# Reading the interface of a minibinder against a RelE/ParE family toxin

The target is a type II toxin-antitoxin system RelE/ParE family toxin from Bacteroidota, or possibly one domain of it: MNYIVELFPKARLELLEARLWYEEQQQGLGKRFKEEVFRKIDLIQNNPLHYPLKKGLREAQTEVFPYLIVYKVVKSRNMIVIVSIFHTSRHPKKKH

The starting design is a 63-residue minibinder with four helices: MGKAAKLLKRKLEENPNITEEIMAILEGLESQEEIEEAHASLEGISLEEYKELYAKVDAELMQ

Co-folded model of the target and the binder:
Amino acid sequence: MNYIVELFPKARLELLEARLWYEEQQQGLGKRFKEEVFRKIDLIQNNPLHYPLKKGLREAQTEVFPYLIVYKVVKSRNMIVIVSIFHTSRHPKKKH
Amino acid sequence: MGKAAKLLKRKLEENPNITEEIMAILEGLESQEEIEEAHASLEGISLEEYKELYAKVDAELMQ
Repeated sequence: MNYIVELFPKARLELLEARLWYEEQQQGLGKRFKEEVFRKIDLIQNNPLHYPLKKGLREAQTEVFPYLIVYKVVKSRNMIVIVSIFHTSRHPKKKH
Repeated sequence: MGKAAKLLKRKLEENPNITEEIMAILEGLESQEEIEEAHASLEGISLEEYKELYAKVDAELMQ
């Protein structure tokens, strides 16, 4: 039983811009970044309460790339809202 | 970056509080379509325009 995942507009842009940036650094790297982000979203979808809750939002960290997927679970509607996809080195303690 | 993604970026720059505003009412929205309607309203476009815009952005994301 999978939750419905909705990427908010901010998260969509952050993902696209990061993918394009990584692809500019090395051919194929943007593809690997995108694949890792979506693999983590699949893990969130399968176990949405697994990752730490901080100030009403949950944070799942990617494995190789230094990104944090910030999301909210709306249990009553079986929905996961991806609010942002945030580089951990920018402001690791101020993610909102 | 494709044309649809640039348009989305411009809309978010023009309306920087969209995410916060949706989060404030999220618990009262009862479906994915209601969330889409709220975003479309805050972006100043129809639901049909929203669906077309975001389908193009998502297609680029999946490349």

The site on the target has a helical side, where P9, L13, L15, L16, L20 and F38 offer nonpolar surface among the charged R12, E17, R19 and K34. Its strands contribute E6, K72, V74, M79, V81 and V83, and its loops add F8 and R77.

Every structure and binding outcome here is computed rather than measured. Each candidate makes one substitution in the running best, which is initially the starting design.

## The nonpolar patches around target F8 and L16

Q: Would M23D, in the binder's second helix, be considered an affinity-maturing change?

A: No, it sharply erodes predicted affinity. Binder M23 rests against target F8, K72 and V83, and with aspartate there is no reliable bound arrangement. An acid might seem a good partner for K72, but this patch probably needs the reach and nonpolar surface of methionine.

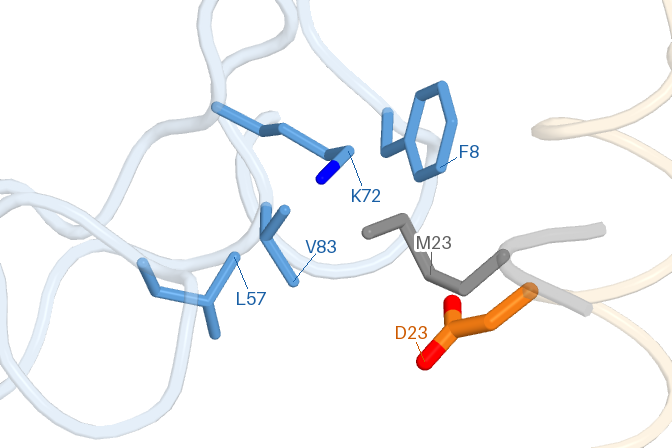
M23D is laid onto the earlier design's pose, with the old side chain gray, the new one orange and target F8, L57, K72 and V83 blue. The close-ups each come from a single predicted structure, whose polar contacts are dashed; the discussion ignores those that don't recur across predictions.

Q: True or false: L61I, in the fourth helix, makes the design a weaker binder of the target.

A: False, it is predicted to become stronger. Leucine touches target R12, L15 and L16, and isoleucine keeps all three while adding F38. The two side chains are equal in size, so the different branching seems to fit better. L61I joins the running best.

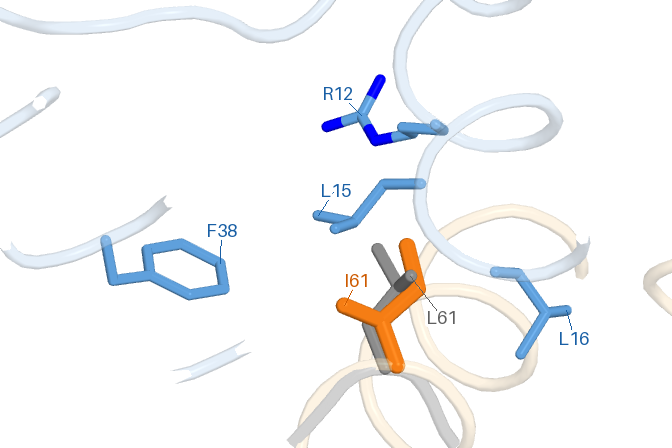
L61I is shown with target R12, L15, L16 and F38.

## Around target E6, E17 and R12

Q: True or false: the E36R candidate, altered in the third helix, binds less tightly than the running best does.

A: False; it is modelled to bind more tightly. Binder E36 has no steady partner, and in the starting design it lies near another acid, target E6. Arginine lies against E6 and forms a salt bridge, which apparently outweighs its closeness to the positive target R12. Elsewhere, binder T19 gains contact with target F8, binder L26 with target V81, and binder Q32 with the backbone of target V5. E36R is carried forward.

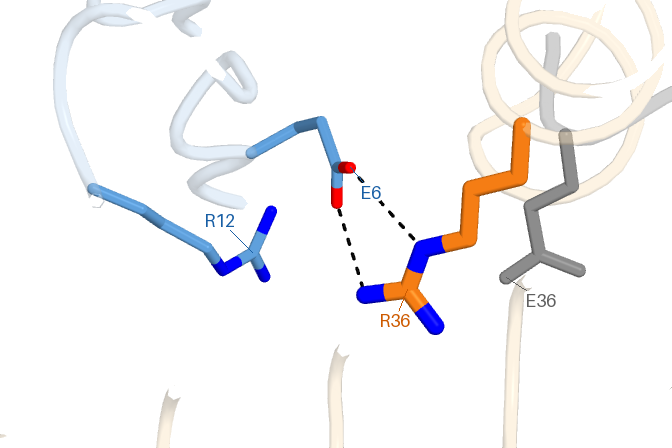
E36R is shown with target E6 and R12.

Q: Is K9E, in the first helix, a gain, a loss or neutral for binding?

A: Neutral, by prediction. A salt bridge to target E17 gives way to neighbouring like charges, yet either side chain leans on target L13. That nonpolar contact may matter more than the charge pair. The running best keeps K9.

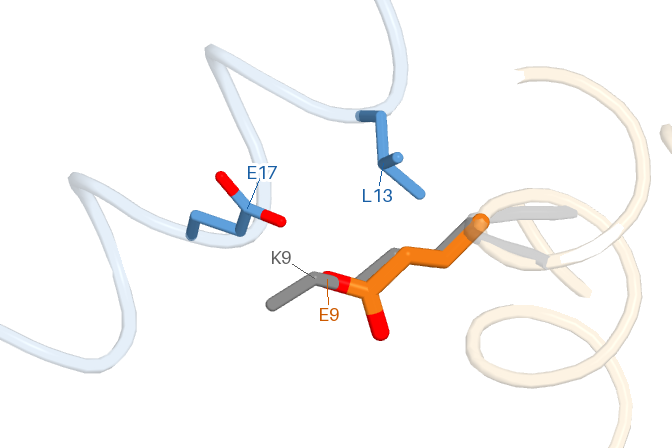
K9E is shown with target L13 and E17.

Q: Would Q32R, in the third helix, count as affinity-maturing?

A: No, predicted affinity stays about flat. Glutamine touches target I4 and E6, and hydrogen bonds to E6 and the V5 backbone. Arginine keeps the backbone bond and makes a salt bridge with E6 but gives up I4, which looks like an even trade. Q32 stays.

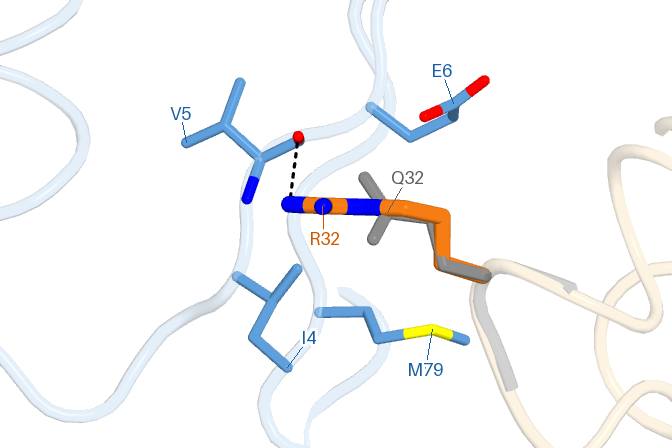
Q32R is shown with target I4, V5, E6 and M79.

Q: True or false: D58T, in the fourth helix, weakens binding.

A: True, computed binding is weaker. Aspartate sits against target R12 in a salt bridge, whereas threonine only grazes it. Other contacts shift both ways, including a new hydrogen bond from binder Y54 to R12, but they do not seem to replace the charge pair. D58 stays.

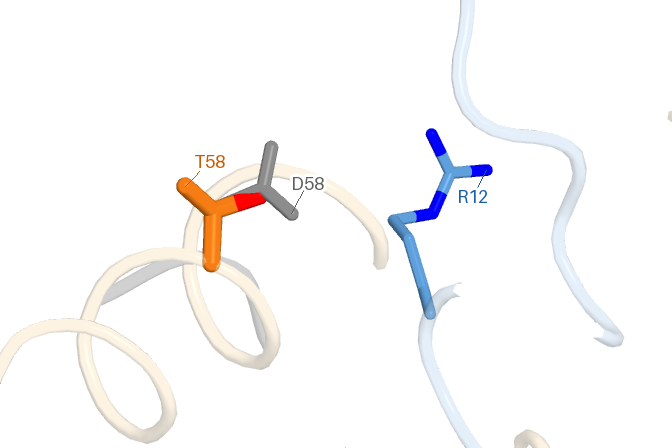
D58T is shown with target R12.

## Facing the target's strands

Q: True or false: the M23Q candidate binds less tightly than the running best does.

A: True, it is expected to bind far less tightly. Glutamine holds none of methionine's contacts with target F8, K72 and V83, and the binder also loses contacts at target K10, L20 and R77. Glutamine is neutral and close to methionine in length, so polarity is the likely problem it shares with aspartate. M23 stays.

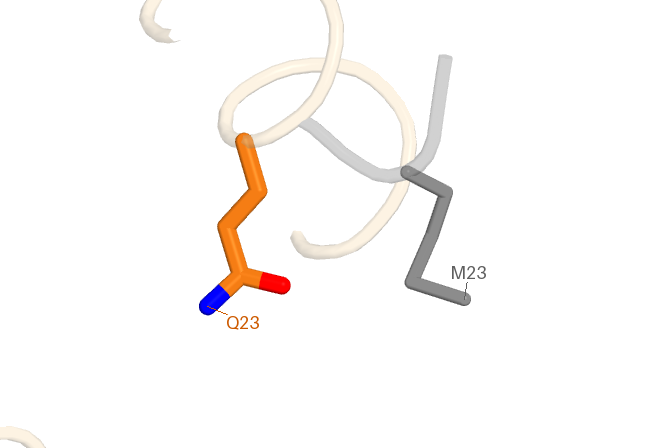
M23Q is shown with the old binder laid onto the new pose.

Q: How would you label I35V, in the third helix: gain, loss or neutral?

A: Neutral in the model. Valine is one carbon smaller than isoleucine but still reaches target M79, so that carbon appears dispensable. The running best keeps I35.

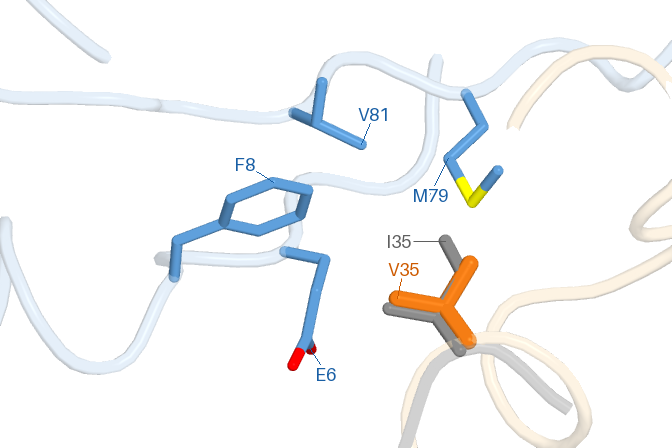
I35V is shown with target E6, F8, M79 and V81.

## The binder's two ends

Q: Would E60K, in the fourth helix, mature affinity?

A: No, predicted affinity falls steeply. Binder E60 lies against target L16 and has a backbone hydrogen bond to target R19. With lysine, the binder cannot be placed with confidence. Repulsion from R19 is conceivable, but the contacts do not establish a cause. E60 stays.

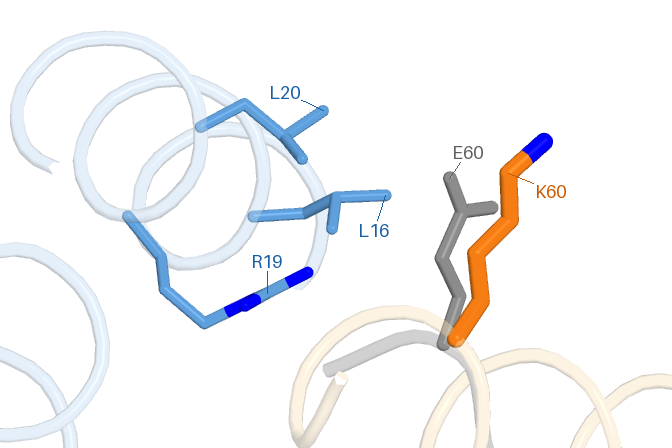
E60K is laid onto the earlier design's pose beside target L16, R19 and L20.

Q: True or false: I61E makes the design a weaker binder.

A: True, it becomes much weaker in the prediction. Binder I61 nestles among target R12, L15, L16 and F38, with a backbone hydrogen bond to R19. Glutamate yields no dependable complex, probably because burying a charge among leucines and phenylalanine is costly. I61 stays.

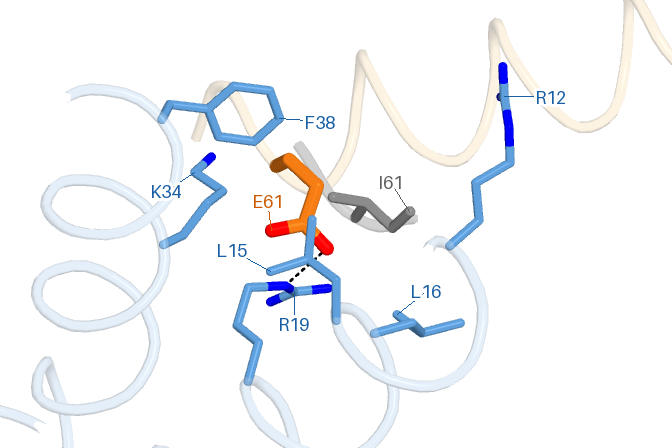
I61E is shown with target R12, L15, L16, R19, K34 and F38.

Q: True or false: with M1R at its N-terminus, the binder holds the target less tightly than the running best does.

A: True, modelled binding is far weaker. Methionine touches target L20, and the arginine candidate finds no convincing fit. A charged group may suit that leucine poorly, though so small a contact hardly explains so large a drop. M1 stays.

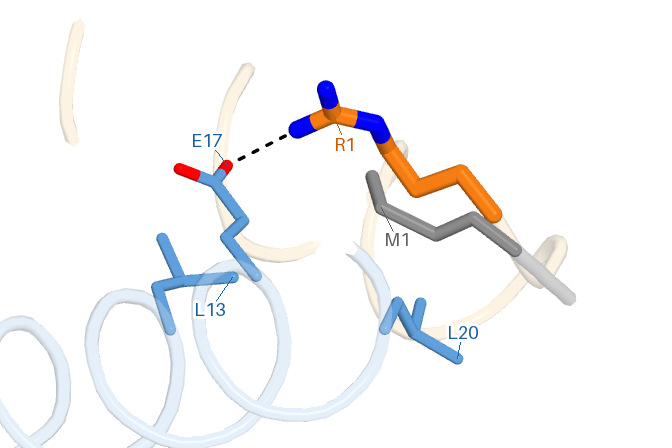
M1R is shown with target L13, E17 and L20.

## From target R77 to E6

Q: Is E27M, in the second helix, a gain, a loss or neutral?

A: A large predicted loss. Binder E27 forms a salt bridge with target K72 in the starting design, but in the running best it only brushes K72, V74 and R77. Methionine nevertheless leaves the binder's placement uncertain, a result these faint contacts do not explain. E27 stays.

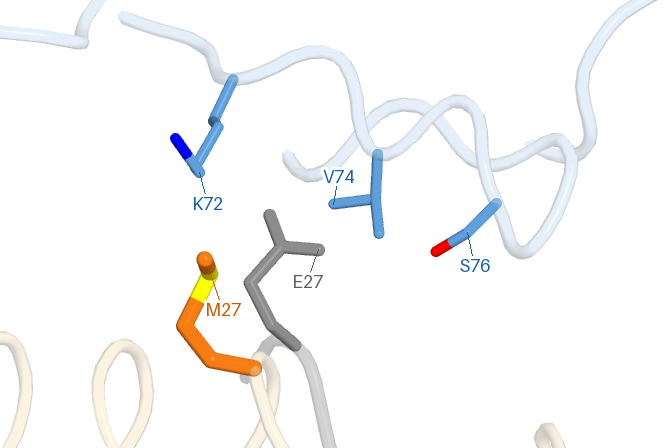
E27M is shown with target K72, V74 and S76.

Q: Would E30Y, in the loop after the second helix, be an affinity-maturing change?

A: No, it severely erodes computed affinity. Glutamate lies against target R77, while tyrosine gives no trustworthy bound structure. An acid may suit that positive neighbour better than a bulky ring does, although no salt bridge is modelled. E30 stays.

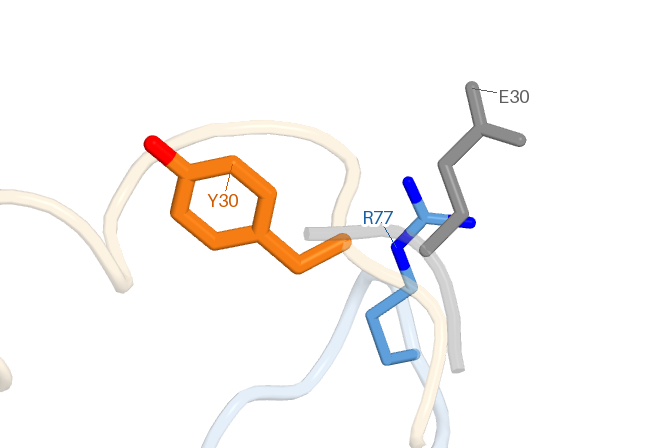
E30Y is shown with target R77.

Q: True or false: Q32E weakens the binder's hold on the target.

A: True, the predicted hold is far weaker. Glutamine's hydrogen bonds and packing along target I4, V5 and E6 disappear, leaving a negative charge beside E6. Since glutamate has nearly glutamine's shape and arginine is tolerated, charge is the likely cause. Q32 stays.

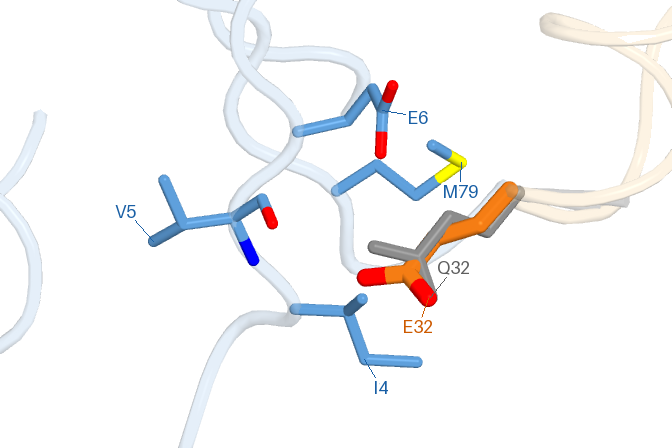
Q32E is shown with target I4, V5, E6 and M79.

## Along the target helix from L20 to P9

Q: True or false: the E60Y candidate binds less tightly than the running best does.

A: True, it is predicted to bind much less tightly. Glutamate's contacts with target L16 and R19 give way to an uncertain complex. Neutral tyrosine fares badly just as lysine does, so added positive charge cannot be the whole explanation, and losing the acid may be what matters. E60 stays.

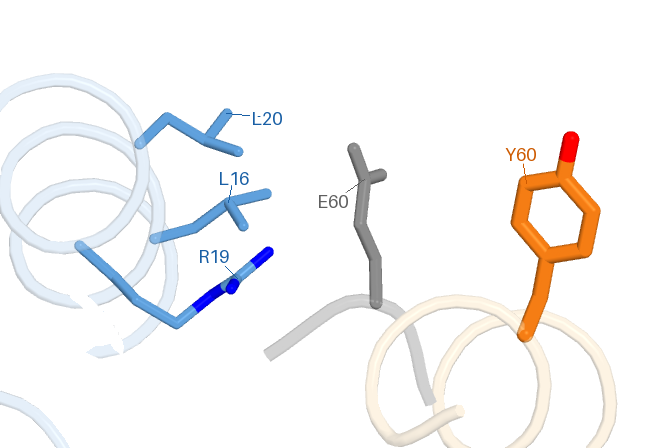
E60Y is laid onto the earlier design's pose beside target L16, R19 and L20.

Q: Which label fits E43M, in the third helix: gain, loss or neutral?

A: A predicted gain. Glutamate scarcely reaches target P9, while methionine settles against it, plausibly a better match for proline's nonpolar ring. Binder Y50 replaces Y54 against P9, and binder V57 and I61 gain contacts with target R12 and K34, respectively. Binder D58 loses its packing against R12 but keeps the salt bridge, and binder E60 loses its backbone bond to target R19. E43M is carried forward.

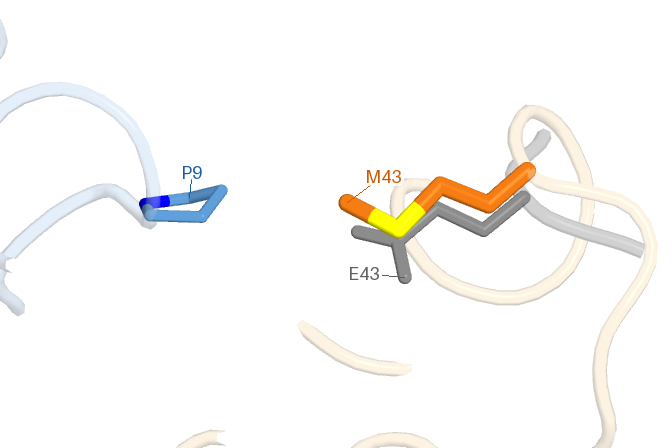
E43M is shown with target P9.

## The whole interface

The best design overall is: MGKAAKLLKRKLEENPNITEEIMAILEGLESQEEIREAHASLMGISLEEYKELYAKVDAEIMQ

It combines L61I, E36R and E43M, ranks far above the start in predicted binding, and has a confidently modelled interface.

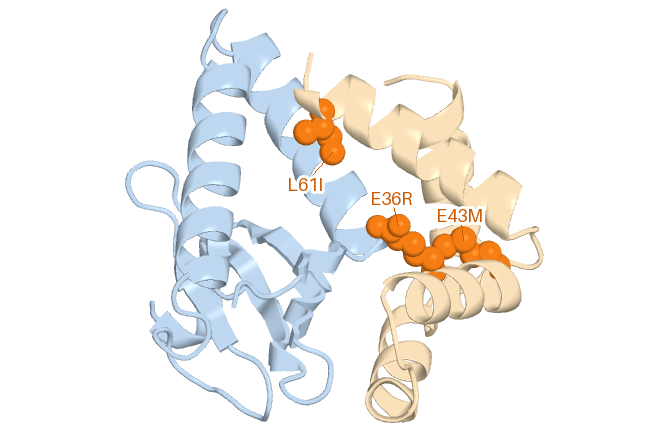
The final complex has the target in pale blue and the binder in pale orange, with side chains that differ from the start as orange spheres.

The predictions favor nonpolar side chains on this target's nonpolar patches: methionine at binder position 23 against target F8 and V83, isoleucine at 61 against target L15, L16 and F38, and methionine at 43 against target P9. Methionine is also preferred to arginine at position 1.

Around those patches, they favor complementary polar groups. Target E6 is well served by arginine at binder position 36 and glutamine or arginine at 32, and target R12 by aspartate at 58. The binder's glutamates at 27, 30 and 60 are best kept, though the reasons are less clear. There is some freedom at 9, where lysine and glutamate fare alike, and at 35, where isoleucine and valine do.

The changes to avoid, by these predictions, are polar side chains at binder position 23, an acid at 61 or 32, and loss of the salt bridge at 58.